# Shaping a nanobody against a Bacillota HPr family protein

The target was a PTS HPr component family protein from Bacillota.

Target sequence, possibly a single domain: MKTQIKLQDIDGAKEFVRAAVKCDFDIDVYYNRIALDAKSVLGILSLDPRHPITVDFDGENAGLNEVLEKYAI

Starting nanobody, numbered sequentially rather than by an antibody scheme: EVQLVESGGGLVQPGGSLRLSCAASGRPLSLYVNAWYRQAPGKGRELVAGISRYGLIYYADSVKGRFTISRDNAKNTLYLQMNSLRPEDTAVYYCAAIEIIGGGTRRQRGRYHPYWGQGTLVTVSS

In silico complex, binder last:
């Protein structure tokens, strides 16, 4: 599944990482052609908060879906 | 290659304050994600605070509200202001400059390549 989100600030980023770490499948975040681990705070720190990111994963998790809908663009 | 030298550690009473400095040379800190890590005796190294190339700032929950990370690009120096110190903050504190190498395709993740200082000891004790 691929979707685009904009996290807005560090609080949105922390919310996203918290949801991602509860998933039992890998989640990639794409920013400016660089793929990073969504479960890593260092990956989130590498992002430009003004730029949309693409979230790519194969799996299902209700908590993750809630966060993706909240920050969907 | 960036080189990092930490300073400002020492012995302080609970409730006290310290300001750590990390002087960088070789490359500008602004090219990297900059971070402070700490390692307590017998434990792994943990991320304490970070500042991105774009000004995004992170704090571990255990230090939020007490610690402030900042960067002075003109002096090429990273700082950690530590207030309201507790015995649990006792650790060797490390400055890190982190770049991402590789990536650029959907299937290939970037890798974190950290450059470390040698650390500065902070002891919080009565």
């Amino acid at each position: 599944m691929k979707t685009q989100i904009k996290l807005q600030d560090i609080d949105g980023a922390k919310e996203f990482v918290r949801a991602a770490v509860k998933c039992d499948f890998d989640i990639d975040v794409y920013y400016n052609r660089i793929a990073l681990d969504a479960k890593s705070v260092l990956g989130i720190l590498s992002l430009d908060p003004r730029h949309p990111i693409t979230v790519d994963f194969d799996g299902e998790n209700a908590g993750l879906n809630e966060v993706l809908e909240k920050y969907a663009i | 290659e960036v080189q990092l030298v930490e300073s400002g550690g020492g012995l302080v009473q609970p409730g006290g304050s310290l300001r750590l400095s990390c002087a960088a040379s070789g490359r500008p800190l602004s090219l990297y994600v900059n971070a402070w890590y700490r390692q307590a005796p017998g434990k792994g190294r943990e991320l304490v605070a970070g500042i991105s190339r774009y000004g995004l700032i992170y704090y571990a929950d255990s230090v939020k509200g007490r610690f402030t990370i900042s960067r002075d690009n003109a002096k090429n120096t990273l700082y950690l202001q530590m207030n309201s110190l507790r015995p649990e903050d006792t650790a060797v504190y490390y400055c890190a400059a982190i770049e991402i190498i590789g990536g650029g395709t959907r299937r290939q993740r970037g890798r974190y390549h950290p450059y470390w200082g040698q650390g500065t000891l902070v002891t919080v004790s009565s």

Every structure here, like every gain, loss or tie, was computed rather than measured.

## CDR3 and the target's acidic patch

The first candidate put serine in place of Thr105 and glutamate in place of Arg109, both in the nanobody's CDR3 loop. The model judged it less likely to bind, so the starting design remained the parent, the best design so far and the base for further mutations. Arg109 had formed salt bridges with the target's Asp28 and Asp37, whereas Thr105 only grazed the surface. The candidate could not be placed reliably, perhaps because those aspartates repelled the glutamate.

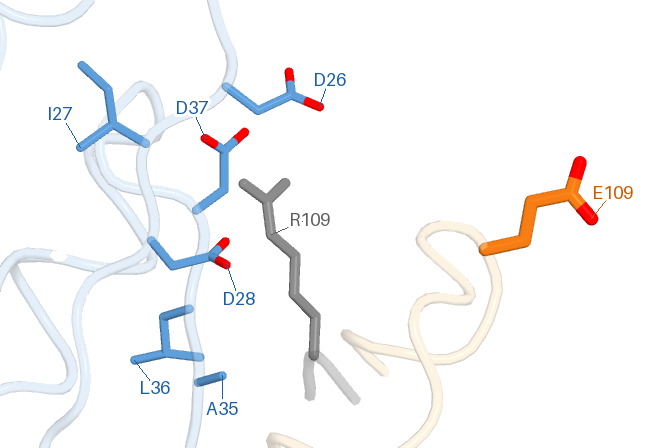
Glutamate (orange) in place of Arg109 (gray), overlaid on the parent's pose, with target residues including Asp28 and Asp37 in blue. Throughout, dashed lines are the polar contacts of just the one model drawn; the text follows the consensus of the predictions, so the two can differ.

Next came leucine in place of Tyr58, tryptophan in place of Arg109 and leucine in place of Tyr112. This candidate was predicted more likely to bind and became the parent. Trp109 gave up the salt bridges but lay against the target's Asp26, Ala35, Leu36 and Asp37 and hydrogen-bonded to Asp28, suggesting that a broad ring with a donor could stand in for charge. Leu58, in CDR2, still touched target Val41, and Leu112 still touched target Leu42. No single mutation could be credited.

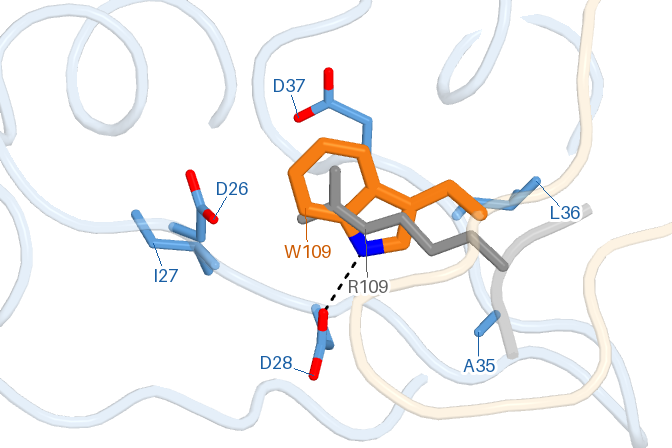
Tryptophan in place of Arg109, beside target Asp26, Asp28, Ala35, Leu36 and Asp37.

## CDR2 and the hydrophobic face

With tyrosine in place of Leu56 and histidine in place of Leu112, the nanobody was far less likely to bind, by the model. Leu56 had nestled among the target's Asp9, Ile10, Leu45 and Pro49, and Leu112 against its Leu42 and Gly43. No dependable complex emerged. More polar rings may have fitted these largely greasy sites poorly.

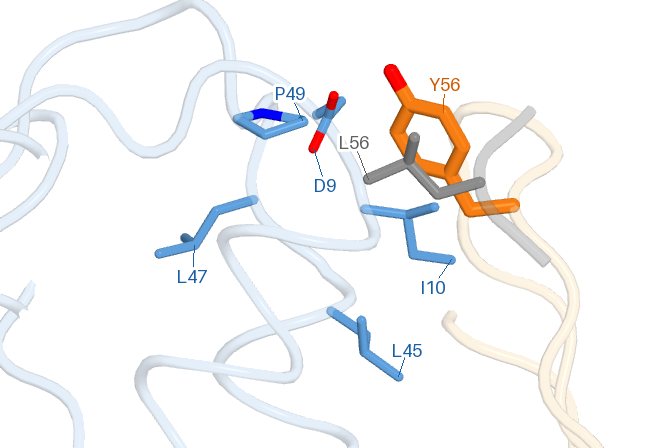
Tyrosine in place of Leu56, near target Asp9, Ile10, Leu45 and Pro49.

Alanine in place of Leu56, paired with phenylalanine in place of Gly102, also made predicted binding far less likely, and left the pose uncertain. Alanine would lack the reach to span target Ile10, Leu45 and Pro49. Phenylalanine might also have crowded CDR3 where glycine had just brushed target Ile34.

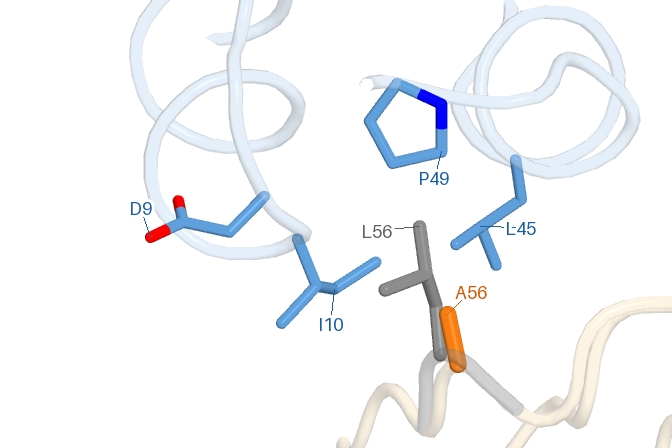
Alanine in place of Leu56, with target Asp9, Ile10, Leu45 and Pro49.

## CDR3 along the target's strands

Glycine in place of Arg107 and threonine in place of Gly110 gave a candidate the model rated less likely to bind. Arg107 had leaned on the target's Asp26 and made a salt bridge and a backbone hydrogen bond to Asp28, all of which went. Thr110 kept the backbone pairing with target Ala35 and added contact with Ile34, so the missing arginine seemed the likelier cause.

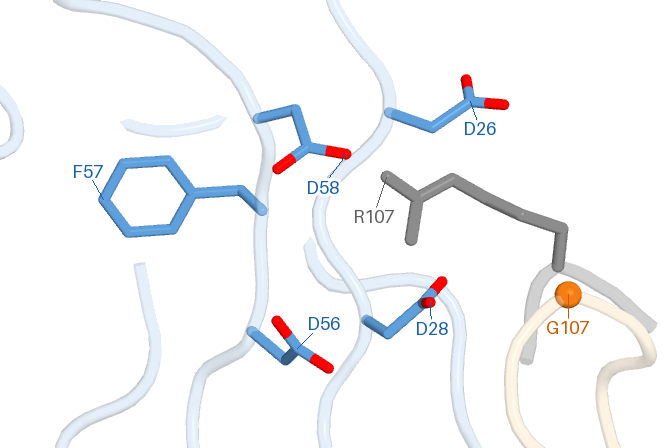
Glycine in place of Arg107, facing target Asp26, Asp28, Asp56 and Asp58.

Alanine in place of Gly110, alone, raised the computed likelihood of binding and was carried forward. The backbone hydrogen bond with target Ala35 persisted, and the nanobody's Arg53 gained one to the backbone of target Ser46. The local contacts did not explain the gain, though alanine, being less flexible than glycine, may have steadied the loop.

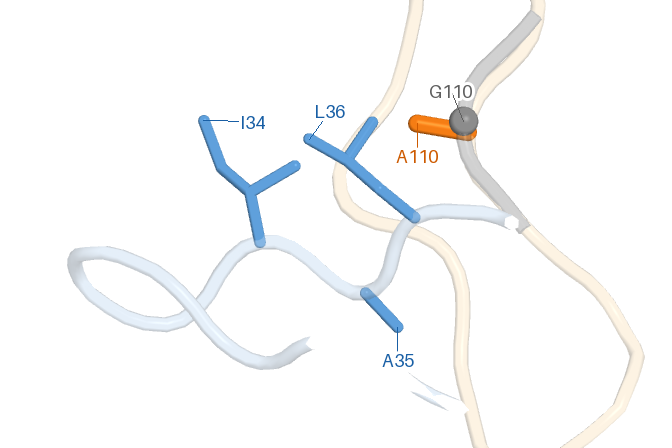
Alanine in place of Gly110, alongside target Ile34, Ala35 and Leu36.

## Around the target's Leu42 and Ser46

The next candidate combined leucine in place of Val33, in CDR1, with tyrosine in place of Pro114, in CDR3. It came out more likely to bind in the model and took over as parent. Valine had reached only the target's Ser46, while the longer leucine also met Leu42 and Leu45 on the same helix. Tyr114 made only glancing contact with target Leu42, so better coverage of the helix was a plausible but unisolated cause.

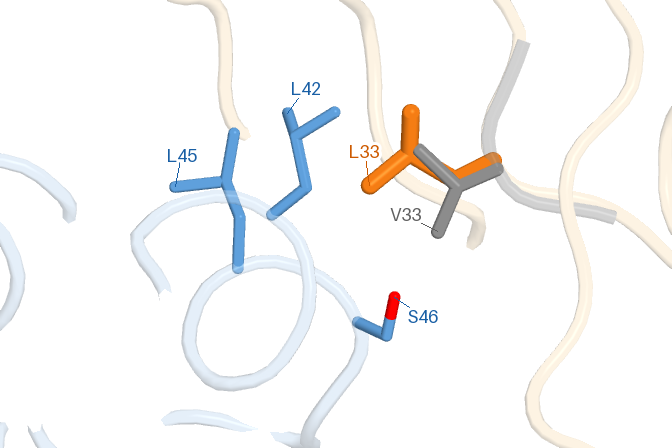
Leucine in place of Val33, against target Leu42, Leu45 and Ser46.

Leucine in place of Ile100 left the predicted chance of binding about the same, and the parent was kept. Both isomers rested on the target's Leu36 and Ser46, suggesting that this CDR3 position cared little where the side chain branched.

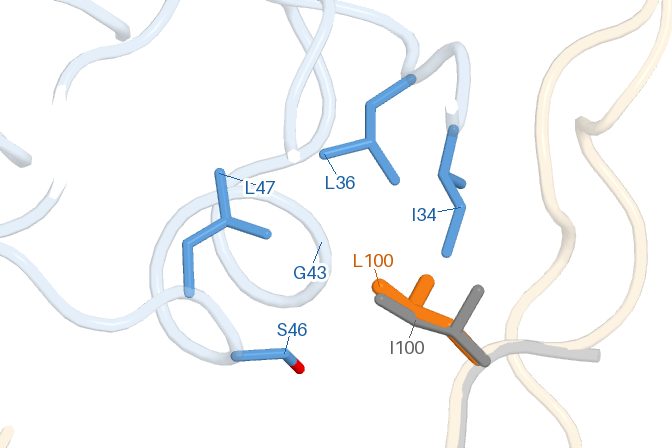
Leucine in place of Ile100, near target Ile34, Leu36 and Ser46.

## Across the helix and strands

Tyrosine in place of Leu58, proline in place of Gly104 and arginine in place of Trp109 together made the nanobody far less likely to bind, according to the model. Arg109 recovered its original salt bridges but lacked tryptophan's contact with target Asp26 and Leu36. Tyr58 held target Val41 while losing Lys14 and Leu45. The nanobody's Gly103 also lost its backbone bond to target Ala35, possibly because the adjacent proline reshaped the loop.

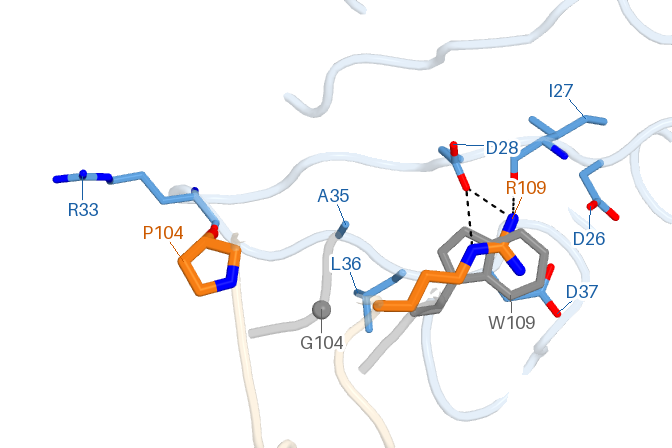
Arginine in place of Trp109 and proline in place of Gly104, with target Asp28, Arg33, Ala35 and Asp37.

Another candidate carried threonine in place of Leu33, lysine in place of Ser52 and threonine in place of Ile57. Its modelled likelihood of binding fell sharply, and no convincing pose was found. Leu33 and Ser52 had both touched the target's Leu45, while Ile57 only skimmed its Ile10. Removing hydrophobic cover and bringing a long, charged side chain to that helix could each have hurt.

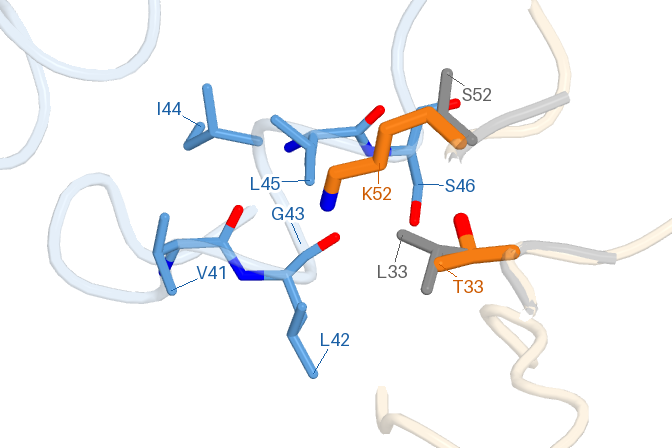
Lysine in place of Ser52 and threonine in place of Leu33, overlaid on the parent's pose near target Leu42, Leu45 and Ser46.

CDR3 then received tyrosine in place of Arg107, leucine in place of Trp109 and glutamine in place of Leu112. Binding was computed to be far less likely. Tyr107 found no stable partner where arginine had paired with target Asp28 and Asp58, and Leu109 could not supply tryptophan's hydrogen bond to Asp28. Gln112 traded contact with target Leu42 for a hydrogen bond to Ser40. Losing hold of the acidic patch probably contributed.

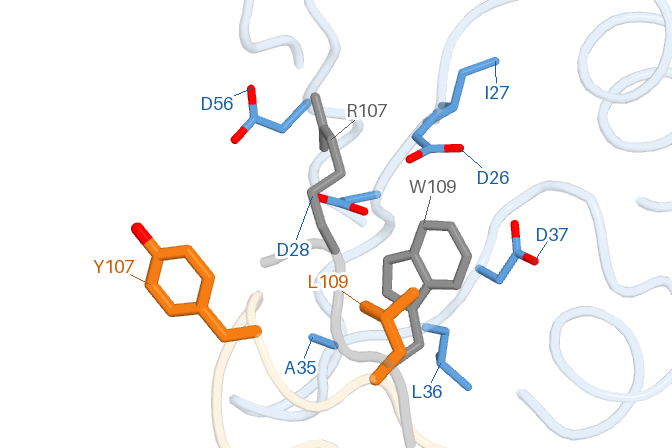
Leucine in place of Trp109 and tyrosine in place of Arg107, near target Asp26, Asp28, Ala35 and Asp37.

Given isoleucine in place of Ser52, phenylalanine in place of Gly103 and lysine in place of Arg107, the model found binding far less likely and could not settle on a complex. In the parent, Ser52 had adjoined target Leu45, Gly103 had bonded to the backbone of target Ala35, and Arg107 had engaged the aspartates. Lysine preserved the charge, which made the added bulk at the other two positions a reasonable suspect.

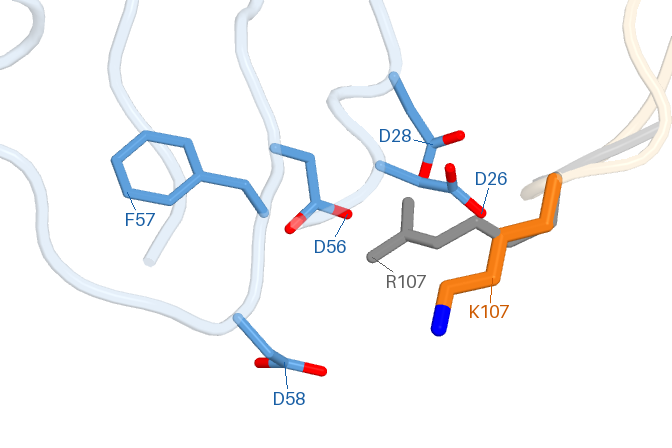
Lysine in place of Arg107, beside target Asp26, Asp28, Asp56 and Asp58.

## CDR2 beside the target's Leu45

Phenylalanine in place of Ser52 was enough by itself to make predicted binding far less likely. Serine had sat against the target's Leu45, and with the ring there the nanobody had no trustworthy placement. Although the neighborhood was hydrophobic, it apparently lacked room, which would also fit the lysine and isoleucine candidates.

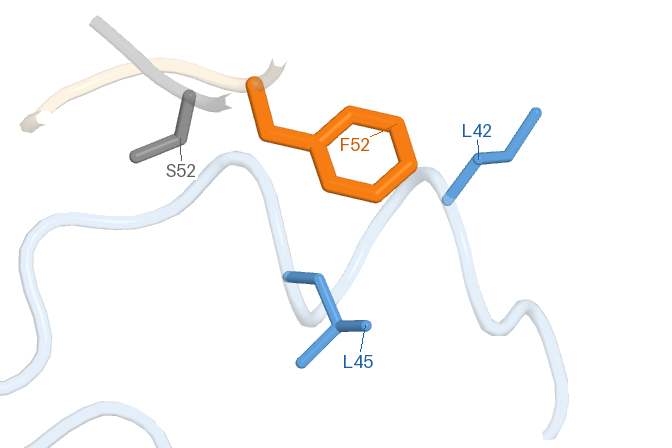
Phenylalanine in place of Ser52, next to target Leu42 and Leu45.

Asparagine in place of Leu56 lowered the modelled chance of binding. It kept contact with target Ile10 but lost Leu45 and Pro49, and the nanobody's Tyr54 also slipped off that proline. Since asparagine is roughly leucine's size but polar, this site seemed to favor a hydrocarbon surface.

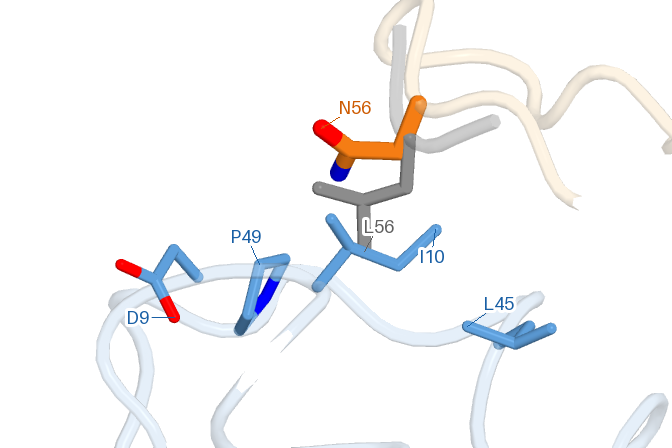
Asparagine in place of Leu56, among target Asp9, Ile10, Leu45 and Pro49.

## CDR3 and the rim of the interface

A candidate with aspartate in place of Gly55, leucine in place of Ile100 and asparagine in place of Gln108 was more likely to bind, by the model, and became the parent. Positions 55 and 108 had no lasting contact with the target before or after. Leu100, neutral when tried alone, again met target Leu36 and Ser46. The contacts left this gain unexplained.

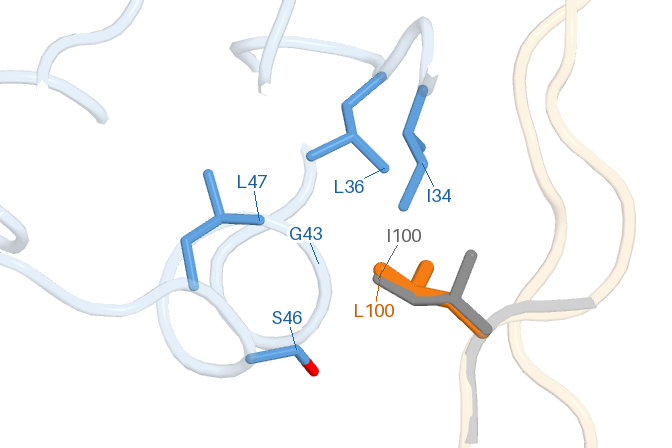
Leucine in place of Ile100, with target Leu36, Gly43, Ser46 and Leu47.

Glutamine in place of Gly104 made little difference to the computed likelihood of binding and was not kept. A faint touch on target Ala35 became a faint touch on Arg33, as might be expected of a peripheral position.

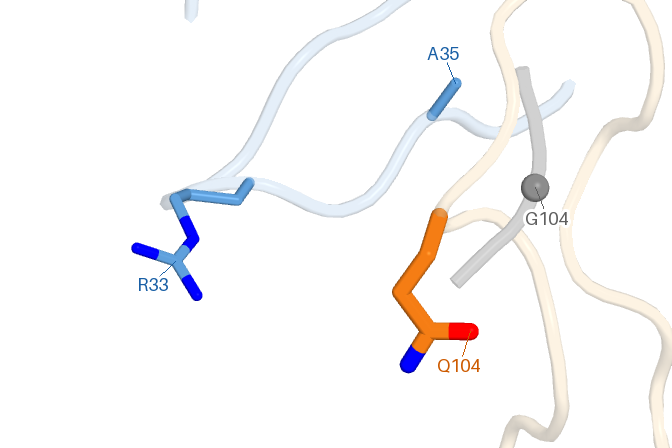
Glutamine in place of Gly104, near target Arg33 and Ala35.

## CDR1 against the helix

With aspartate in place of Leu33, the nanobody was predicted less likely to bind. Aspartate hydrogen-bonded to the target's Ser46 but let go of its Leu42 and Leu45. The new polar bond apparently did not repay the lost hydrophobic contact.

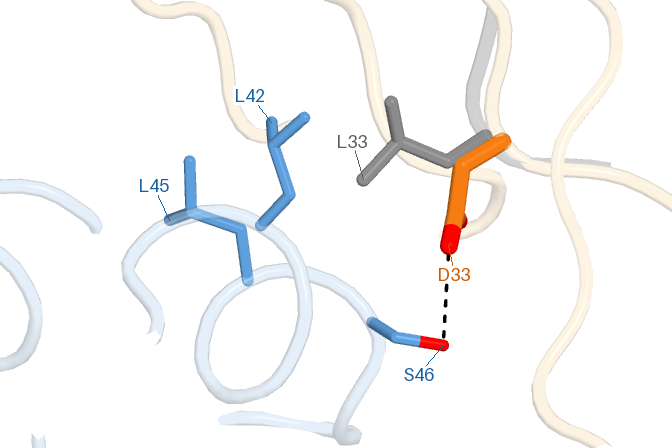
Aspartate in place of Leu33, facing target Leu42, Leu45 and Ser46.

Isoleucine in place of Leu33 likewise made binding less likely in the model. Like the original valine, it reached only target Ser46. Both branch close to the backbone, so leucine's shape, as well as its greasiness, seemed to matter.

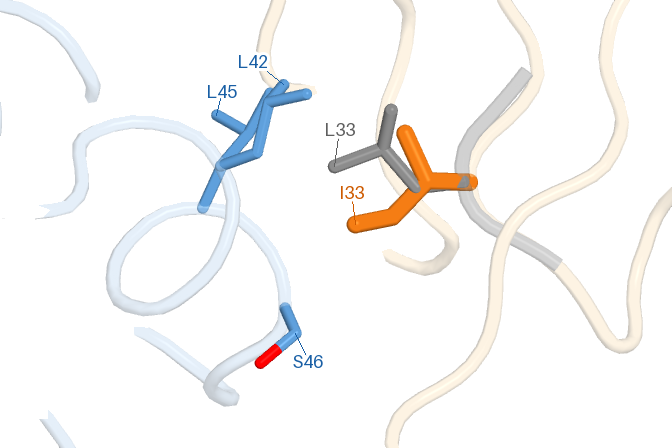
Isoleucine in place of Leu33, beside target Leu42, Leu45 and Ser46.

## The helical face and the acidic patch

Tyrosine in place of Leu58 with glycine in place of Arg107 left the nanobody far less likely to bind, by the model. Tyr58 matched leucine's contacts with target Lys14, Val41 and Leu45, whereas Gly107 lost hold of target Asp26 and Asp28. That pointed toward the arginine, although neither mutation was tested alone.

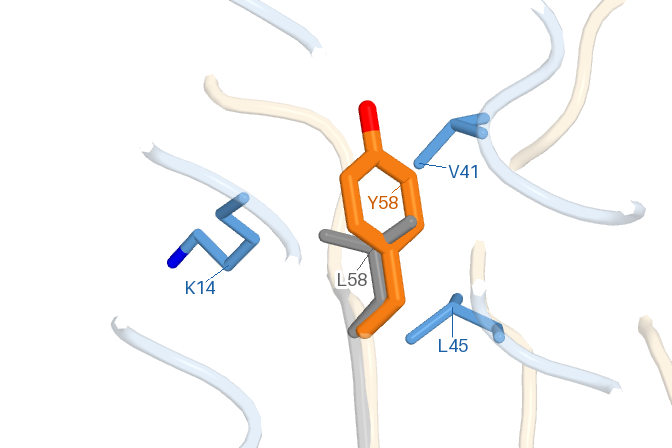
Tyrosine in place of Leu58, against target Lys14, Val41 and Leu45.

## The whole interface

The best design was the last parent, predicted to be far more likely to bind than the start, with a confidently modelled interface. It carried Leu33, Asp55, Leu58, Leu100, Asn108, Trp109, Ala110, Leu112 and Tyr114.

Final sequence: EVQLVESGGGLVQPGGSLRLSCAASGRPLSLYLNAWYRQAPGKGRELVAGISRYDLILYADSVKGRFTISRDNAKNTLYLQMNSLRPEDTAVYYCAAIELIGGGTRRNWARLHYYWGQGTLVTVSS

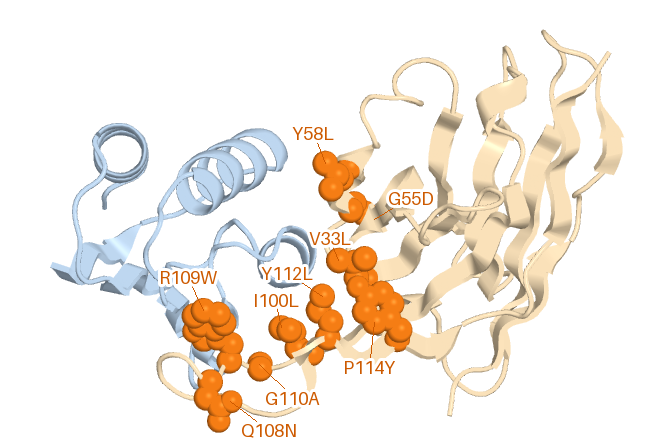
The final complex, with the target pale blue, the nanobody pale orange and side chains that differ from the start as orange spheres.

The predictions favored aliphatic cover for the target's Ile10, Val41, Leu42 and Leu45, supplied by leucines at nanobody positions 33, 56, 58 and 112. Single mutations supported this directly at 33 and 56. Nearby, position 52 did best as a small serine, while 100 accepted leucine or isoleucine.

Along the strands, they favored the nanobody's small Gly103 and Ala110 pairing with the backbone of target Ala35. The acidic patch around target Asp28 was met by the nanobody's positively charged Arg106 and Arg107 and the broad, hydrogen-bonding ring of Trp109, though that evidence came only from contacts and combined mutations.

They argued against bulk at nanobody position 52, polar residues at 33 or 56, and early branching at 33. More tentatively, they disfavored removing Arg107 or putting a negative charge at 109.